Student: Which surface of the target does the binder cover?

Tutor: A largely hydrophobic stretch of strands and adjoining loops on a flavin reductase like domain-containing protein. The minibinder lies across it with three helices. All structures and outcomes here are computed predictions, and none has been checked in the laboratory.

Student: The target sequence is: MLGHFITGVTIVTAIHADEPVGFTCQSFGALSMDPPLVLLCPSKASASWPKAAASGRFGVNVLANNQIELCRRFAVSGGDKFADVTWTAAKLSGAPKLAGTVSWLECEIVTVHEAGDHWIVVARVLDLATVTDQQPLTFFRGTLAGFSSHEPPESPRVLATPASSNSNG

The starting binder is: GDDDTGSAKSPEELRARFARFVRDAGKLWPQLAFRLSVYRYLKKNYPDDDANPDAALIKSLIRRYFAALGLDPDDPDPLARLRR

Modelled complex:
């Protein structure tokens, strides 16, 4: 039986060829406490992931509840995603730290493994901070984010978060 | 100035910040479901640990993560306790 699916929303960022790059990534989670490791599953369809991965280092920006427009901006291909976006460079990676997010992490790739139409990425955490006390942005989804896209569950309610009302800003 | 708000000063501080980050994200319960999906995929498609050491590492890390929560990803319904 498939359970409820709420996902946090991240934007993966990096500097590639002196330009900021980034994309929305719903598949993110802690994998190890010691050492601190994270797991991501970017889509192989992403044109931005190969650019973000090129130096072996990237940033992860955990979006706040009031940042659905930022989520949408980085979820589409093309255009200048950073044009009206406030950010600062992270010290270890240069990766954009997006303003107003709940948290940012700087990450270094440990391994990348193929998994069908996705990558499985393990990265060590080089640094992180919690930036605001705001609640994280979440989506109520009918599928497991990033990995099991073939079998969307029925849209059960999750008692701790609102149903899919944030899908239309 | 300003680095002190962004840079952990030691491995111990980094781990403490990460532990707080993970605890605060604990209301994102479906994140265990994500790891379970990755675990099951690798177990099915990359069962030979010697031939696929990166997949073996990821599987072992997920098992350890679940074990720290008193869960077993090899259980047929490993997240059942979290639904009460």

What does S7R/N52D do?

Tutor: It brings a predicted gain and becomes the reference, the design that new variants are built on and compared with. In the binder's opening loop, Ser7 hydrogen-bonds to target Asp127, while the longer Arg7 rests against both Asp127 and Leu92. Binder position 52 has no stable contact before or after. Either edit could be responsible.

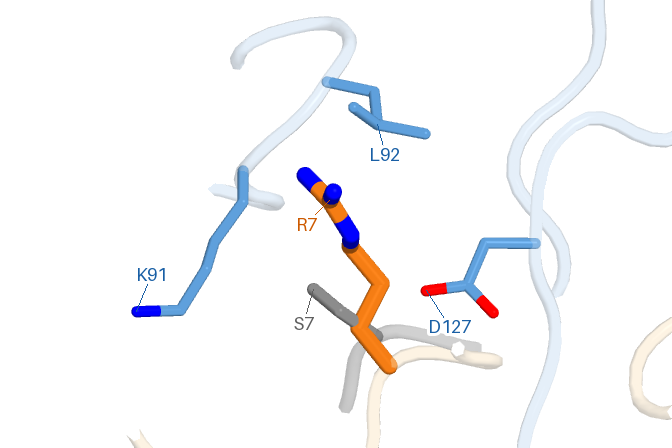
S7R beside target Lys91, Leu92 and Asp127, with the old side chain gray, the new one orange and target residues blue. Here and below, any dashes link polar atoms that lie close in one sampled model; a bond that most other predictions lack is treated as absent in the text.

Student: What about A8P/L28Q/I62V?

Tutor: The prediction hardly moves, so the reference stays. Binder Pro8, lacking an amide hydrogen, touches target Asp127 without alanine's backbone hydrogen bond. Binder Gln28 gives up target Gly8 but bonds to Gln135, perhaps an even trade. Either residue at binder position 62 only grazes target Leu31.

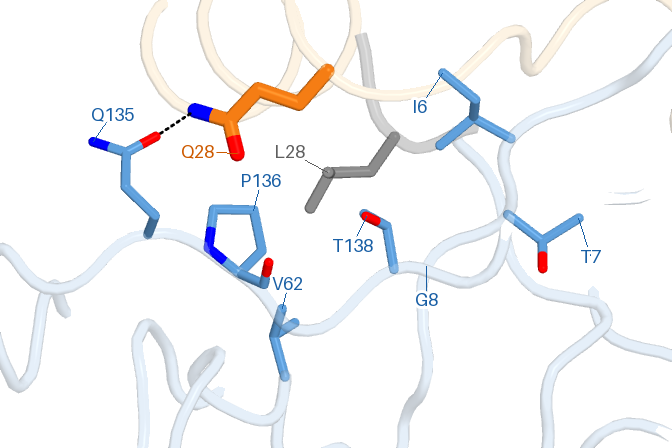
L28Q near target Gly8, Gln135 and Pro136.

Student: And A25V/R35L/R84Q?

Tutor: A predicted gain, and all three edits carry forward. On helix 1, Val25 reaches target Val62 and Val102, where alanine has no lasting contact. On helix 2, Leu35 exchanges arginine's hydrogen bond to the target Ala30 backbone for contact with Leu39, and binder Gln31 takes up bonding to that backbone. Binder position 84 stays off the interface. Added hydrophobic burial is a plausible cause, though no edit is isolated.

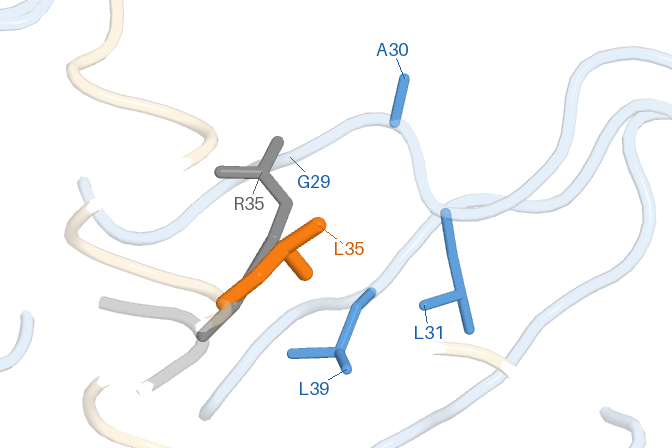
R35L with target Gly29, Ala30, Leu31 and Leu39.

Student: How does R15N/A55N fare?

Tutor: It shows a predicted loss and is dropped. Binder Arg15 forms a salt bridge with target Asp34, whereas the shorter, neutral Asn15 keeps only the contact with Pro36. On helix 3, Asn55 adds a hydrogen bond to target His113. The missing charge pair may be the cost, or position 55 may prefer alanine.

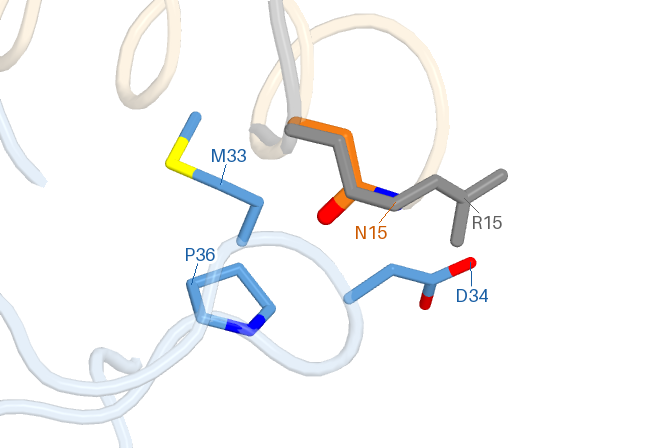
R15N beside target Met33, Asp34 and Pro36.

Student: What comes of D24E/Y65F?

Tutor: No appreciable change is predicted, and neither edit is kept. Binder position 24 has no firm contact either way. Binder Phe65 covers target Ala30 and Leu31 just as tyrosine does, suggesting the hydroxyl is dispensable, although binder Arg64 loses its hydrogen bond to target Ser32.

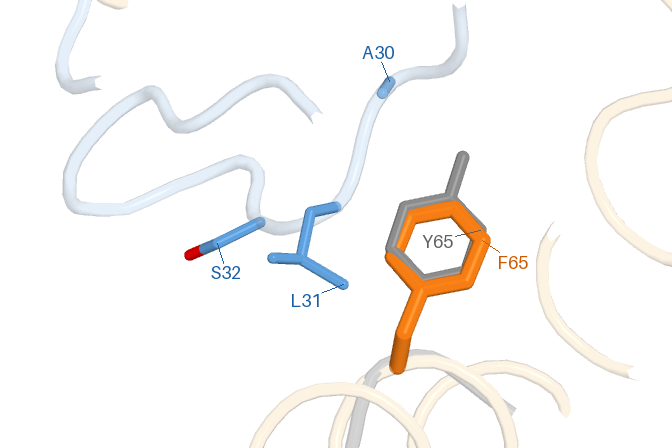
Y65F beside target Ala30, Leu31 and Ser32.

Student: And D3E/R17M/F34L?

Tutor: It comes out level, leaving the reference in place. Binder Met17 still touches target Leu128 but loses arginine's bond to that backbone and its salt bridge with Asp127. Binder Leu34 keeps target Ser27, Phe28 and Leu39, only part of the ring's footprint. Binder Glu3 holds no contact, but its neighbours Asp2 and Asp4 find new ones around target Thr130 and Trp104, which may compensate.

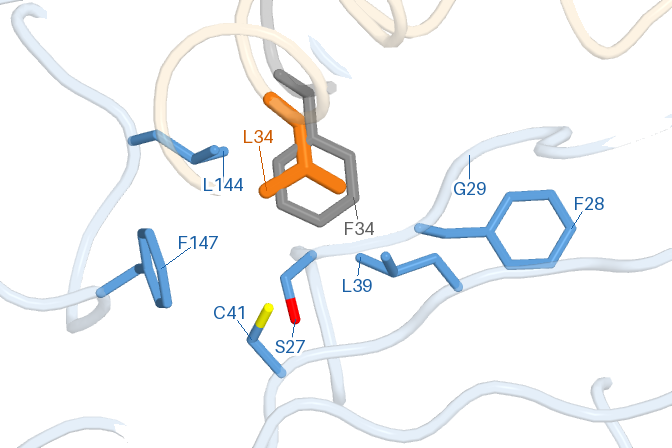
F34L among target Ser27, Phe28, Leu39, Cys41 and Phe147.

Student: What happens with W29F/Q31M/A33L?

Tutor: Neither gain nor loss is predicted, so the reference stands. Binder Trp29 nestles against target residues 7 to 10, Phe28 and Val62, and hydrogen-bonds to the Gly8 and Gln26 backbones. Phenylalanine retains none of this. Binder Met31 stays on target Gly29 without bonding to Ala30, and binder Leu33 leaves target Phe5. The contacts don't explain why this costs so little.

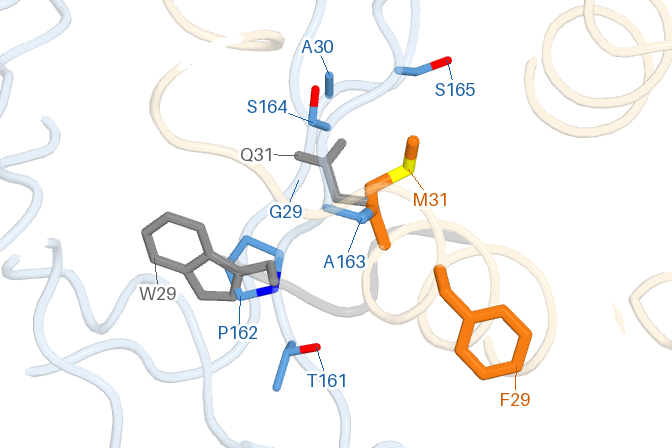
W29F/Q31M, with the old binder laid onto the new pose, near target Gly29, Ala30 and Thr161 to Ser165.

Student: What about R7G/L35A/A55G?

Tutor: The predicted loss is large, and the variant is discarded. Binder Gly7 bonds to target Asp127 through its backbone but leaves Leu92. Binder Ala35 no longer reaches target Leu39, and binder Gly55 loses target His113. The pose shifts, and binder Tyr46 and Asp52, which both engage that histidine in the reference, lose those interactions. Trimming three side chains probably removes support, and glycine may also loosen helix 3.

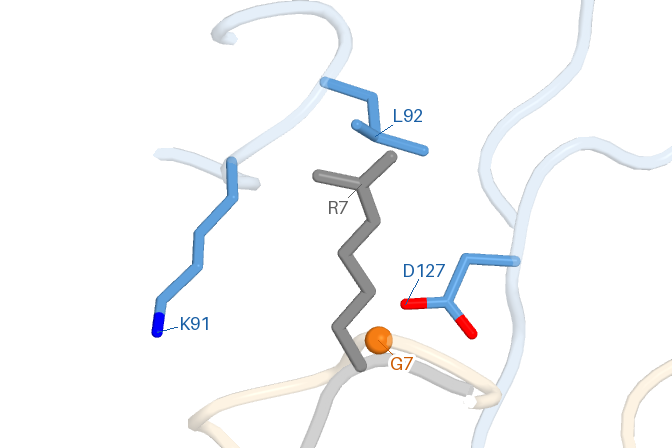
R7G beside target Lys91, Leu92 and Asp127.

Student: And R7S/Y65F?

Tutor: Essentially a tie, with no change of reference. Binder Ser7 regains its hydrogen bond to target Asp127, and binder Phe65 again covers target Ala30 and Leu31. Arginine at position 7 therefore seems unnecessary here, which hints that N52D may contribute to the first predicted gain.

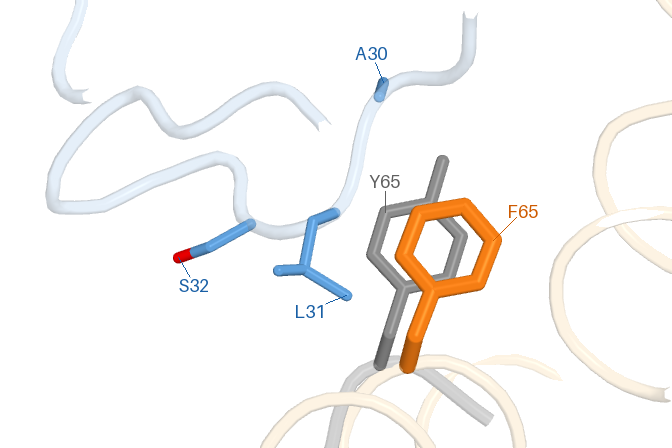
Y65F with target Ala30, Leu31 and Ser32.

Student: How does G6S/V25F/L28S compare?

Tutor: It is predicted to be about even and isn't adopted. The bulkier binder Phe25 keeps target Val102 and exchanges Val62 for Pro136. Binder Ser28 loses leucine's contacts with target Gly8 and Pro136, so the new ring may partly fill in. Binder Ser6 loses only glycine's faint touch on target Asp127.

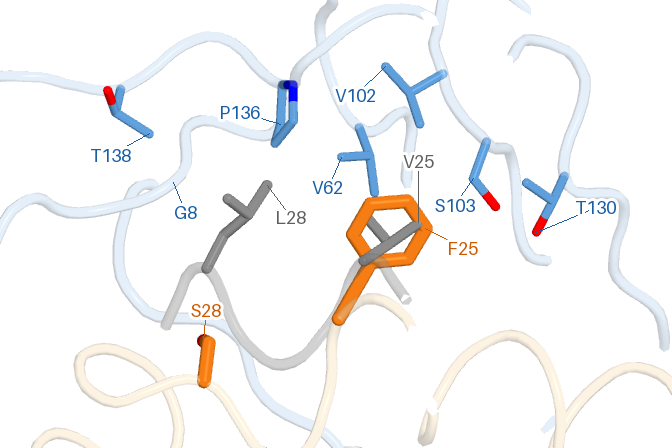
V25F/L28S near target Gly8, Val62, Val102 and Pro136.

Student: What does L42N/D54E give?

Tutor: A large predicted loss, so it is set aside. The variant can't be placed reliably on the target, leaving its contacts unknown. In the reference, binder Leu42 lies against target Ile120, while binder Asp54 just brushes target Thr111 and His113. A polar asparagine at a hydrophobic contact is the likelier culprit, but that is an inference.

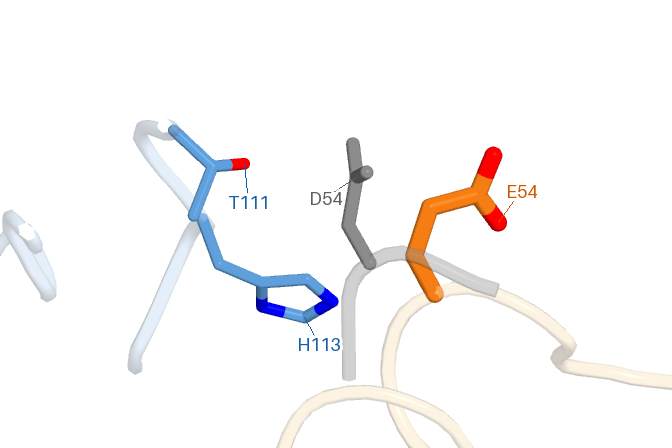
D54E near target Thr111 and His113, with the variant laid onto the earlier design's pose.

Student: And F21M/A33Q/Y65L?

Tutor: A loss is predicted, and the reference holds. Binder Phe21 spans target Phe28, Val62, Ser103, Leu105 and Leu128, while methionine keeps only the leucines. Binder Leu65 retains target Leu31 but loses Ala30, and binder Gln33 still meets target Phe5. Broad aromatic rings may cover these patches better, though the edits' effects can't be separated.

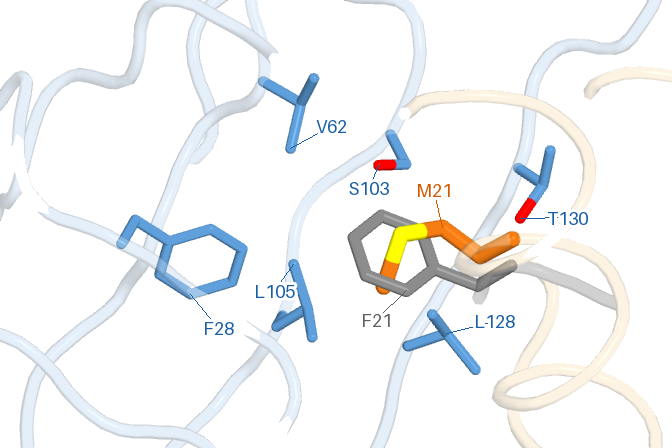
F21M among target Phe28, Val62, Ser103, Leu105 and Leu128.

Student: What about A33G/F34Y/Y46R?

Tutor: This is also a predicted loss and isn't kept. Binder Tyr34 holds target Ser27, Leu39 and Cys41 but loses Phe28, Gly29, Leu40 and Phe147. Binder Gly33 scarcely reaches target Phe5, while binder Arg46 stays on target His113. Since leucine's smaller footprint at position 34 is tolerated, lost contact alone is a weak explanation. The added hydroxyl, a glycine in helix 2 or the new charge could each matter.

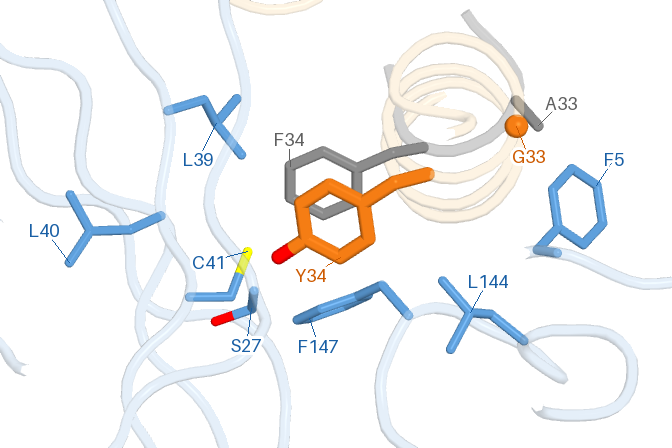
F34Y/A33G near target Phe5, Ser27, Leu39, Cys41 and Phe147.

Student: How does R7S/A8P turn out?

Tutor: The prediction is much the same, so the reference remains. Binder Ser7 leaves target Leu92 and only skims Asp127, while binder Pro8 replaces the backbone bond to that aspartate with simple contact. This loop appears tolerant.

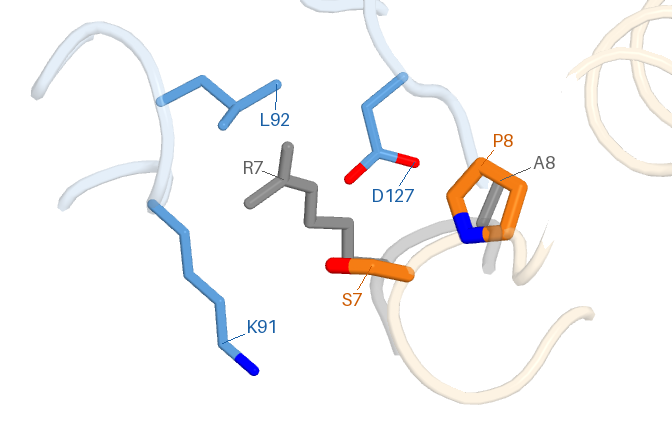
R7S/A8P beside target Lys91, Leu92 and Asp127.

Student: And R17K/F34Q?

Tutor: No clear predicted difference, and neither edit carries forward. Binder Lys17, still positive, preserves the salt bridge with target Asp127 and the bond to the Leu128 backbone. Binder Gln34 keeps only target Leu39, while binder Leu42 picks up target His113. Despite its many neighbours, the ring at position 34 seems replaceable.

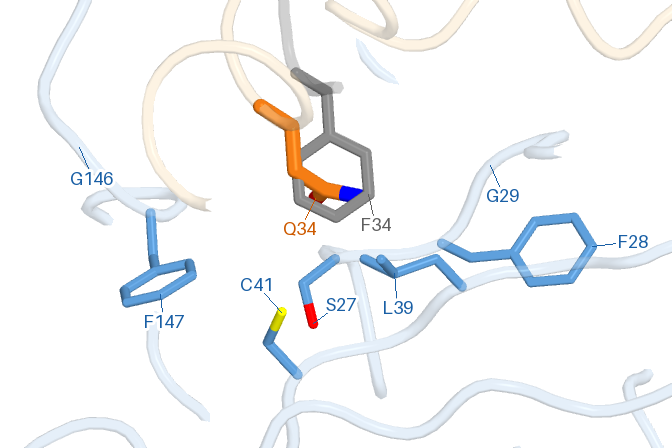
F34Q among target Ser27, Phe28, Leu39, Cys41 and Phe147.

Student: Which design is best overall?

Tutor: The one carrying S7R/A25V/R35L/N52D/R84Q, a large predicted gain over the start, with a confidently modelled interface. Its sequence is: GDDDTGRAKSPEELRARFARFVRDVGKLWPQLAFLLSVYRYLKKNYPDDDADPDAALIKSLIRRYFAALGLDPDDPDPLARLRQ

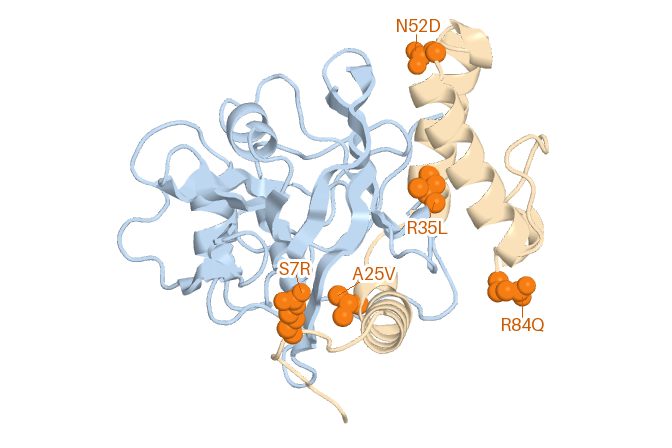
The final complex, with the target pale blue, the binder pale orange and side chains that differ from the start as orange spheres.

Student: So what does this target want from a binder?

Tutor: The predictions favor broad hydrophobic coverage. On helix 1, Leu14, Phe18 and Val22, never edited, cover the target surface around Ala30, Pro36 and Val125. Beside them, an aromatic at binder position 21 and a hydrophobic side chain at 25 suit the patch around target Val62. On helix 2, leucines at 35 and 42 meet target Leu39 and Ile120. On helix 3, alanine at 55 fits against target His113, with binder Asp52 bonding alongside, and an aromatic at 65 covers target Ala30 and Leu31. A positive charge at binder position 15 pairs with target Asp34.

Binder positions 8, 17, 28, 29 and 34 each accept some substitution, so a residue rich in contacts need not be essential. With the caution that every edit comes in combination, the predictions favor avoiding glycine in the interface helices, a shortened side chain at 35, a polar one at 42, and removal of the charge at 15 or the rings at 21 and 65.